The binder covers a largely helical face of the DUF493 domain-containing protein from Desulfovibrionaceae, together with neighbouring loops and part of a strand. This surface mixes methionines and other nonpolar side chains with charged groups. All structures and binding effects described here are predicted by computer, and none has been measured in a laboratory.

Target sequence: MLTDQALESLRKKLEECHEWPCRYMFKFIVPQEQSHQLCAVLDMMPACERASSSGKYVSITIEEKMSSPDEVVMIYQKASTVPGVLAL

Starting antibody Fv: VH: EVQLQESGTELVKPGASVKISCKASGYTFTSYYMHWVKQRPEQGLEWIGYINPKNGEAKYNEKFKVKATLTADQSSSTAYMQLNSLTSEDSAVYFCKRGDYGENSDKYWGQGTTLTVSS VL: DIELTQSPSSLSASLGGKVTITCKASQDIKNDLGWYQHKPGKGPRLLIHYTNYLQPGIPSRFRGSGSGRDYSFSISNLEGGDIATYYCLQTLNSRTFGGGTKLEIK

Backbone model:
Amino acid sequence: MLTDQALESLRKKLEECHEWPCRYMFKFIVPQEQSHQLCAVLDMMPACERASSSGKYVSITIEEKMSSPDEVVMIYQKASTVPGVLAL
Amino acid sequence: EVQLQESGTELVKPGASVKISCKASGYTFTSYYMHWVKQRPEQGLEWIGYINPKNGEAKYNEKFKVKATLTADQSSSTAYMQLNSLTSEDSAVYFCKRGDYGENSDKYWGQGTTLTVSS
Amino acid sequence: DIELTQSPSSLSASLGGKVTITCKASQDIKNDLGWYQHKPGKGPRLLIHYTNYLQPGIPSRFRGSGSGRDYSFSISNLEGGDIATYYCLQTLNSRTFGGGTKLEIK
Repeated sequence: MLTDQALESLRKKLEECHEWPCRYMFKFIVPQEQSHQLCAVLDMMPACERASSSGKYVSITIEEKMSSPDEVVMIYQKASTVPGVLAL
Repeated sequence: EVQLQESGTELVKPGASVKISCKASGYTFTSYYMHWVKQRPEQGLEWIGYINPKNGEAKYNEKFKVKATLTADQSSSTAYMQLNSLTSEDSAVYFCKRGDYGENSDKYWGQGTTLTVSS
Repeated sequence: DIELTQSPSSLSASLGGKVTITCKASQDIKNDLGWYQHKPGKGPRLLIHYTNYLQPGIPSRFRGSGSGRDYSFSISNLEGGDIATYYCLQTLNSRTFGGGTKLEIK
């Protein structure tokens, strides 16, 4: 559950740790049956996909140019709407 | 510069099929989804579906699953939408739109293809 | 598909005024909702995404809010350039537009 306070903390950390714009790497773990949904929700095509050894999960790597911390926060918010997604 | 150039205006008879093209330039065609949108003045906007141009996989809103077929040709960097069994309800402007994210969301659209279905 | 009920279907308002448009979803769409402006002879333009994120270059007099199934969009200090049809769009599952709201300014 993300609060306004947690979102602001994330935003500030991104400002302190990156210069903007920058190429940002998103890494997600999703149930295999939800991997297409994650990419569709984000409207982003993955750079890399890897199935887990069990085949139950997929690791999805997306690397794209991000203009601001707010843009990164929005991407995580959209990803969180997909059942079972974990952001690394 | 990113450009999406659609095929020209079409006048067709009921019952026919039409294939609308959307030629992409200025970017790597296989790196972005391609979406299709229908616009009618009195019925507004409707999202038809999208295609992954790298692998050819398409997804459709339920209303359009039978009406539309989305394809892509990597060698020509062109996306296509075929509409079957045309009726007057298919008369509309059809846009292609590059999938995108964040501040670039919905930034790149084709100019629109006007389809008129009349007898 | 998720249905969006957009209200009202048309509006008439004065320059400098404020309008509010609502969009109700058939199910919880988890803030995955955007607002589009569409003017005749032009392609649609995204104004707001993920409920309340303004696109670059969109003035702050455009605002969005809501959660769950209930969302709203407002334009303050109306200008003649705001004459358009406005649409909500859900992006949670299989993109769906609302029915649209035609805005006229007197």

Numbering runs sequentially along each chain. Binder residues carry the label VH or VL, and unlabelled residues belong to the target. Each variant is built on the current lead and compared with it, beginning with the starting design.

Q: VH Y33, in CDR-H1, rests against target C39, D43, M44 and M45, while VH D100, in CDR-H3, hydrogen-bonds to D43 through its backbone. What do VH Y33Q and VH D100Y do together?

A: Predicted binding is far weaker. The variant cannot be placed reliably on the target, so its contacts are unknown. Losing a broadly packed ring could be responsible, as could adding bulk near D43.

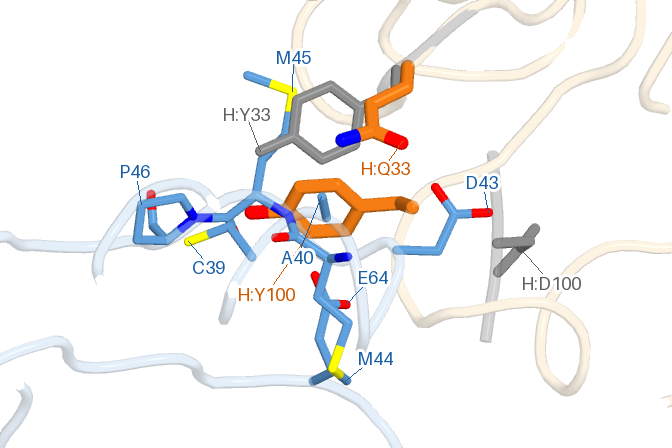
VH Y33Q and VH D100Y are overlaid on the earlier design's pose near target C39, D43, M44 and M45, with old side chains gray, new ones orange and target residues blue. In every panel, a dashed line is a polar contact in that particular model; the text counts only contacts that most of the models share.

Q: VH Y50, in CDR-H2, lies against target A40. How does VH Y50F fare?

A: Predicted binding is essentially unchanged, and the lead stays. Phenylalanine still meets A40, suggesting that this nonpolar contact has no need of the hydroxyl.

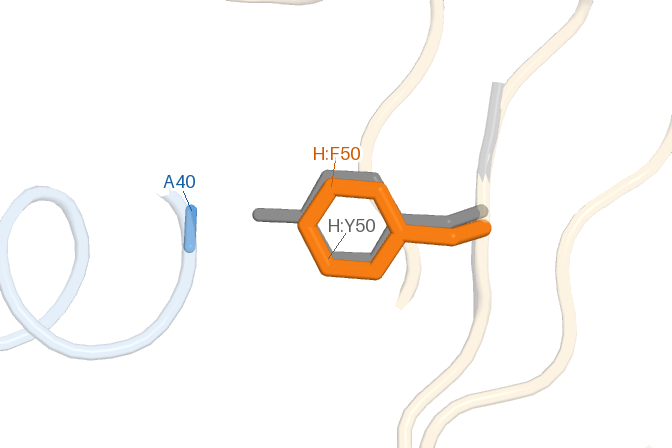
VH Y50F is shown beside target A40.

Q: VH Y101, in CDR-H3, contacts target M44, E64 and M66 and hydrogen-bonds to E64 and the K65 backbone. What follows from VH Y101G?

A: The variant is predicted to bind more tightly and becomes the current lead. The tyrosine's contacts give way to a backbone-to-backbone hydrogen bond with D43. Elsewhere, VL H49 gains a hydrogen bond to K78 and VH Y50 slips off A40. Glycine's flexibility may let the loop settle closer to D43.

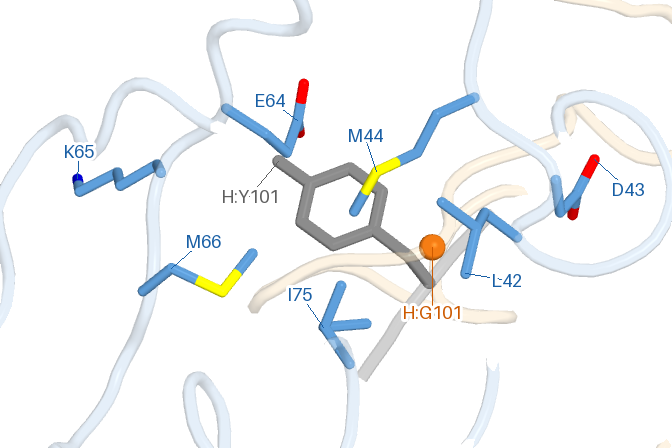
VH Y101G is shown with target D43, M44, E64, K65 and M66.

Q: VH Y32, in CDR-H1, only grazes target M45 and E64, and VL D32, in CDR-L1, hydrogen-bonds to T81. What happens with VH Y32R plus VL D32L?

A: This pair comes out ahead in the prediction, and both substitutions are carried forward. The arginine forms a salt bridge with E64, and the leucine nestles against V41, K78 and T81. VL K30 also gains a hydrogen bond to the T81 backbone, while VL Y53 loses one to Q77. Either charge pairing or added nonpolar contact could explain the gain.

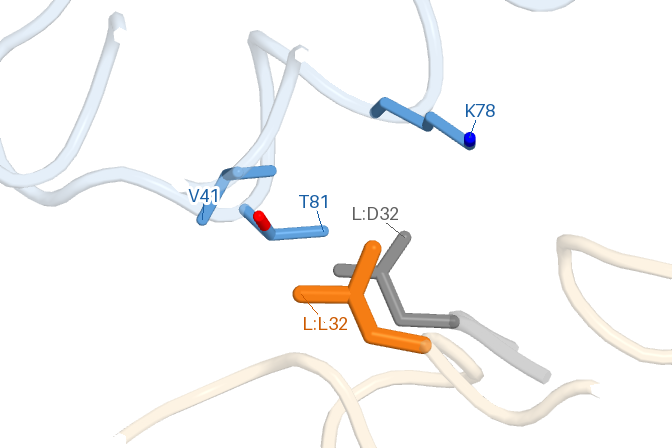
VL D32L is shown with target V41, K78 and T81.

Q: VL Y53, in CDR-L2, now lies across target D70, E71 and M74 and hydrogen-bonds to the E71 backbone. What is the effect of VL Y53F?

A: The prediction hardly moves, so the tyrosine stays. Phenylalanine covers the same three residues without the hydrogen bond, which implies that the hydroxyl adds little.

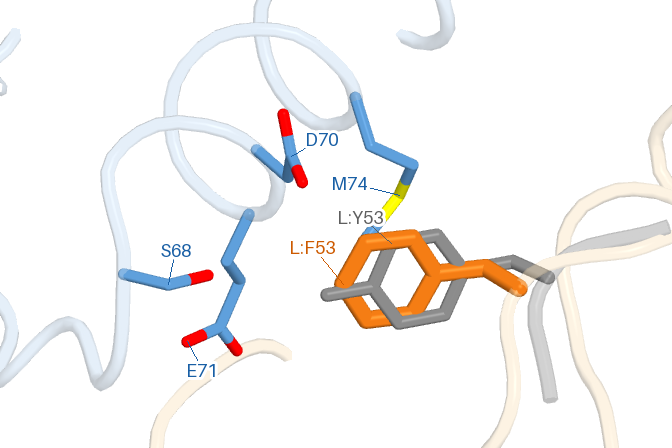
VL Y53F is shown with target D70, E71 and M74.

Q: VH R32 pairs with target E64, and VL Y53 covers D70, E71 and M74. What if the reversion VH R32Y accompanies VL Y53F?

A: The variant comes out level in the prediction and is not kept. The E64 salt bridge disappears, the VL ring keeps its packing, and VH E103 picks up a salt bridge with K65. Since VL Y53F alone is neutral, VL D32L probably supplies most of the earlier pair's gain, although the new K65 contact could be masking a loss.

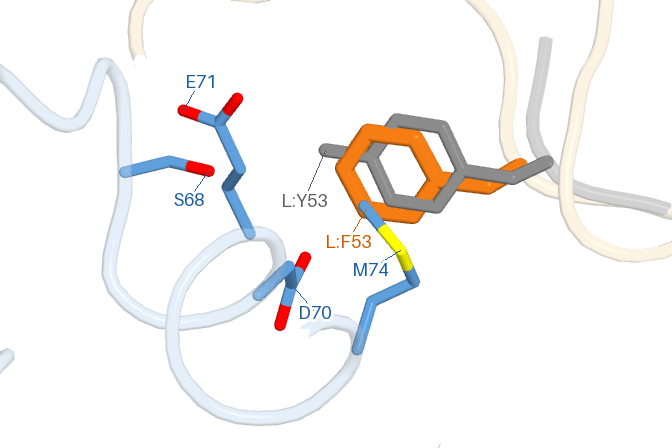
VL Y53F is shown near target S68, D70, E71 and M74.

Q: VH G101 makes a backbone hydrogen bond with target D43. How does the reversion VH G101Y compare?

A: Predicted binding is about the same, and glycine remains in the lead. Tyrosine recovers its contacts with M44, E64, K65 and M66, while VL Y53 loses D70 and E71. The contacts do not explain why glycine's earlier advantage is absent here, and it may depend on the surrounding residues.

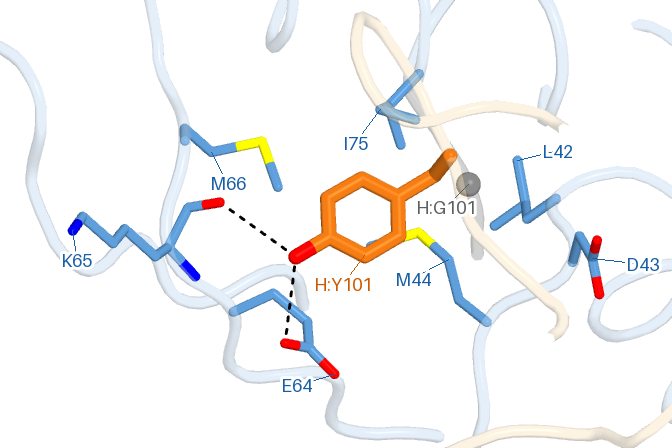
VH G101Y is shown with target D43, M44, E64, K65 and M66.

Q: VH Y50 now just brushes target A40, whereas VL Y50, in CDR-L2, sits against M74, Q77 and K78. What comes of VH Y50L with VL Y50L?

A: The variant is predicted to bind much more weakly. VH L50 has no lasting target contact, though VL L50 touches the same three residues as before. The bond from VH G101 to D43 is lost, as is VL Y53's contact with E71. One or both rings may support neighbouring loops in a way leucine cannot, but the two effects cannot be separated.

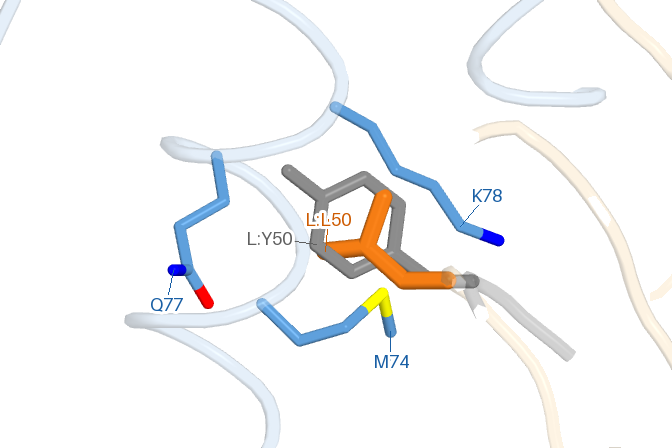
VL Y50L is shown with target M74, Q77 and K78.

Q: VL L92, in CDR-L3, hydrogen-bonds to target Q37 through its backbone. What does VL L92M do?

A: Predicted binding holds steady, and the lead is retained. Methionine only skims Q37 and V41, and the hydrogen bond drops out, so that bond seems to contribute little.

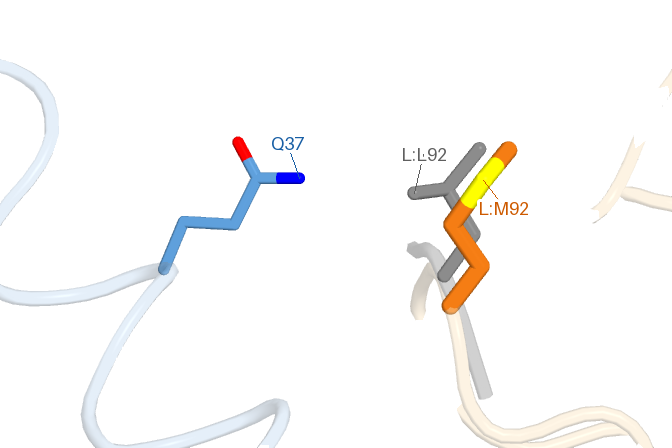
VL L92M is shown beside target Q37.

Q: VH Y33 spans target C39, D43, M44 and M45, and VH P53, in CDR-H2, scarcely reaches M45. How do VH Y33K and VH P53A fare together?

A: They come out far behind in the prediction. Lysine keeps only M45 and forms no salt bridge with D43, and alanine has no stable contact. VH K97 and VH G101 also lose their bonds to D43. A flexible chain is probably a poor stand-in for the ring, though removing proline may also loosen CDR-H2.

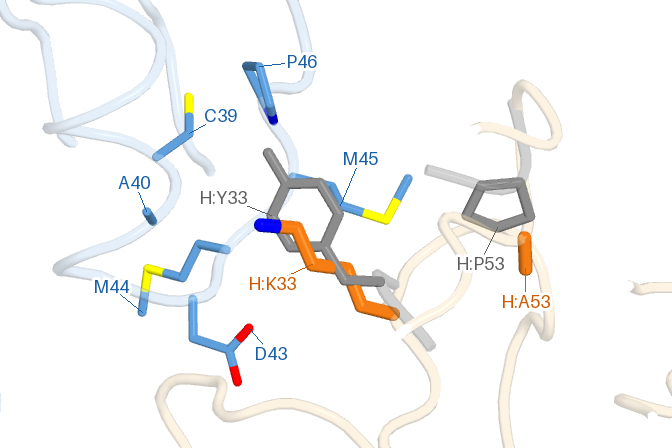
VH Y33K and VH P53A are shown with target C39, D43, M44 and M45.

Q: VH S31, in CDR-H1, has marginal contact with target M45. What is the result of VH S31A?

A: There is no appreciable change in predicted binding, and serine stays. Alanine is just as peripheral. VH K97 loses its salt bridge with D43 while VH E103 gains one with K65, so these shifts may be minor or may cancel.

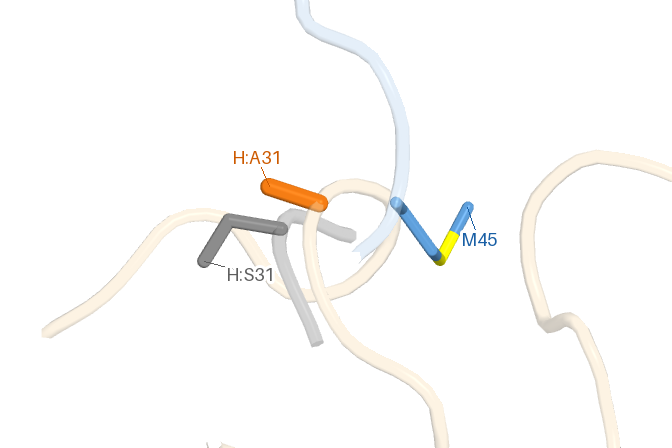
VH S31A is shown beside target M45.

Q: VL L92 reaches target Q37 with a backbone hydrogen bond. What happens with VL L92D?

A: The variant ties with the current lead in the prediction and is set aside. Aspartate keeps the bond, though VL K30 loses its own to T81. With leucine, methionine and aspartate faring alike, this side chain appears to matter little.

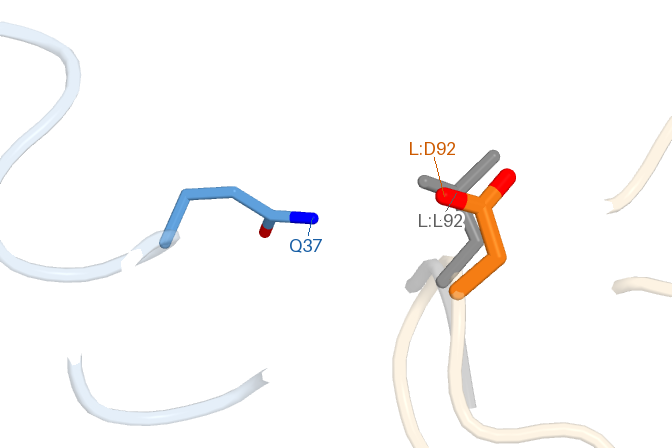
VL L92D is shown beside target Q37.

Q: VH Y33 contacts target C39 and D43 through M45, and VH N52, in CDR-H2, also leans on M45. What do VH Y33T and VH N52V do?

A: Predicted binding is weaker. Both new residues touch M45, and threonine hydrogen-bonds to D43, but the contacts with C39 and M44 go, along with VH K97's salt bridge to D43. The new polar bond probably cannot repay the lost packing, although valine may share the cost.

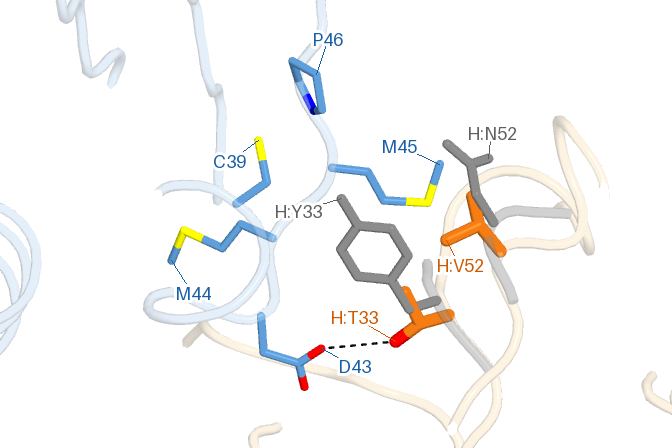
VH Y33T and VH N52V are shown with target C39, D43, M44 and M45.

Q: VH G99, in CDR-H3, hardly touches target D43. VL H49, a framework residue, rests on M74 and hydrogen-bonds to K78. What follows from VH G99R with VL H49E?

A: The variant is predicted to bind more tightly and takes over as the current lead. Arginine lies along D43 and M44 and forms a salt bridge with E71. Glutamate keeps M74 and forms a salt bridge with K78. VH H35 packs against D43, while VH K97, VH D100 and VH G101 lose their bonds to it. Complementary charges plausibly outweigh those losses, but neither substitution is tested alone.

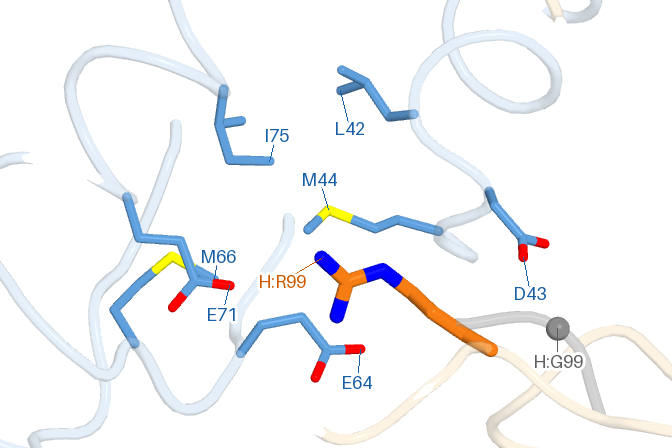
VH G99R is shown with target D43, M44 and E71.

Q: VH Y33 still covers target C39, D43, M44 and M45, and VL Y53 covers D70, E71 and M74. How does VH Y33S with VL Y53L compare?

A: Predicted binding is much weaker. Serine offers only a hydrogen bond to D43, and leucine keeps D70 and M74 but misses E71. Reduced packing is the likely cause, and either site could contribute.

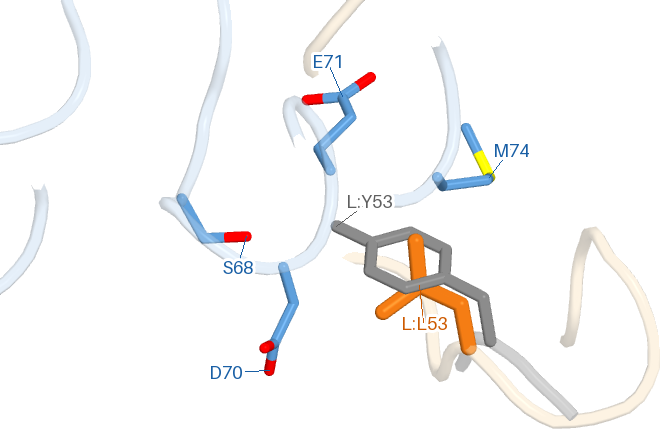
VL Y53L is shown with target D70, E71 and M74.

Q: With VH Y33 lying against target C39, D43, M44 and M45, what does VH Y33D do alone?

A: It comes out behind in the prediction. The ring's packing vanishes, aspartate puts a negative charge beside D43, and VH H35 stops packing there. This isolates the position, though lost contact and repulsion probably both play a part.

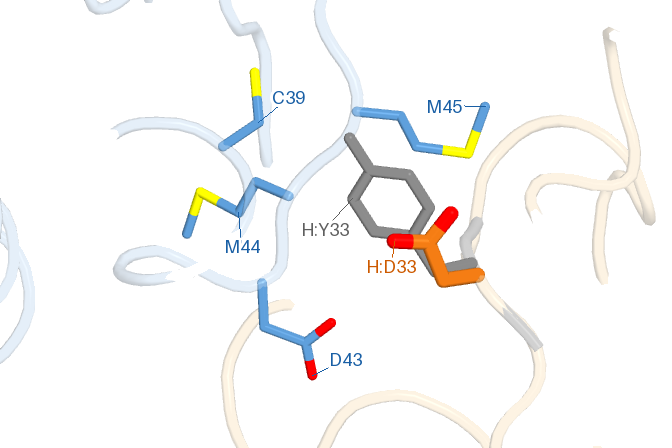
VH Y33D is shown with target C39, D43, M44 and M45.

The best design overall carries VH Y32R, VH G99R, VH Y101G, VL D32L and VL H49E. It is predicted to bind far more tightly than the starting design, and its interface is modelled with confidence.

Final sequence: VH: EVQLQESGTELVKPGASVKISCKASGYTFTSRYMHWVKQRPEQGLEWIGYINPKNGEAKYNEKFKVKATLTADQSSSTAYMQLNSLTSEDSAVYFCKRRDGGENSDKYWGQGTTLTVSS VL: DIELTQSPSSLSASLGGKVTITCKASQDIKNLLGWYQHKPGKGPRLLIEYTNYLQPGIPSRFRGSGSGRDYSFSISNLEGGDIATYYCLQTLNSRTFGGGTKLEIK

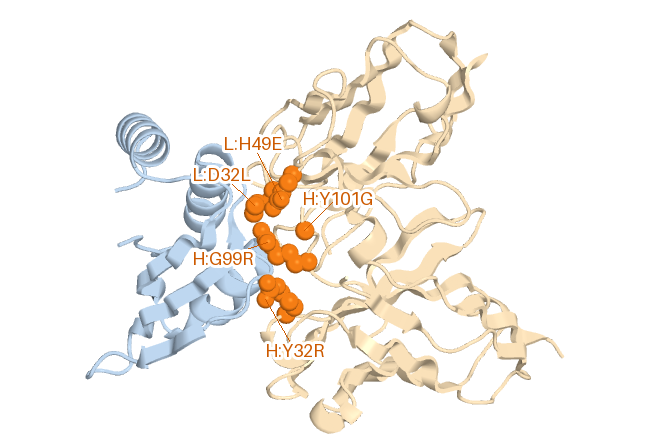
The final complex has the target in pale blue, the binder in pale orange and the side chains that differ from the start as orange spheres.

Against this target, the predictions favor broad packing bordered by matched charges. At VH 33 they favor tyrosine, covering target C39, D43, M44 and M45, with VH H35 hydrogen-bonding to D43 alongside. Every variant that replaces this ring with a polar or charged side chain falls behind, though other aromatics are untested. On the helical face, they favor leucine at VL 32 against V41, K78 and T81, and aromatic rings at VL 50 and VL 53 around M74, the latter with or without a hydroxyl.

Arginine at VH 99 facing E71 and glutamate at VL 49 facing K78 are favored as a pair. The evidence for arginine at VH 32 and glycine at VH 101 is thinner, since each can be reverted with little predicted cost. VH 31 and VL 92 tolerate the substitutions tried. The changes to avoid are an acid at VH 33 beside D43, trading that position's ring for a single hydrogen bond, and replacing both VH Y50 and VL Y50 with leucine.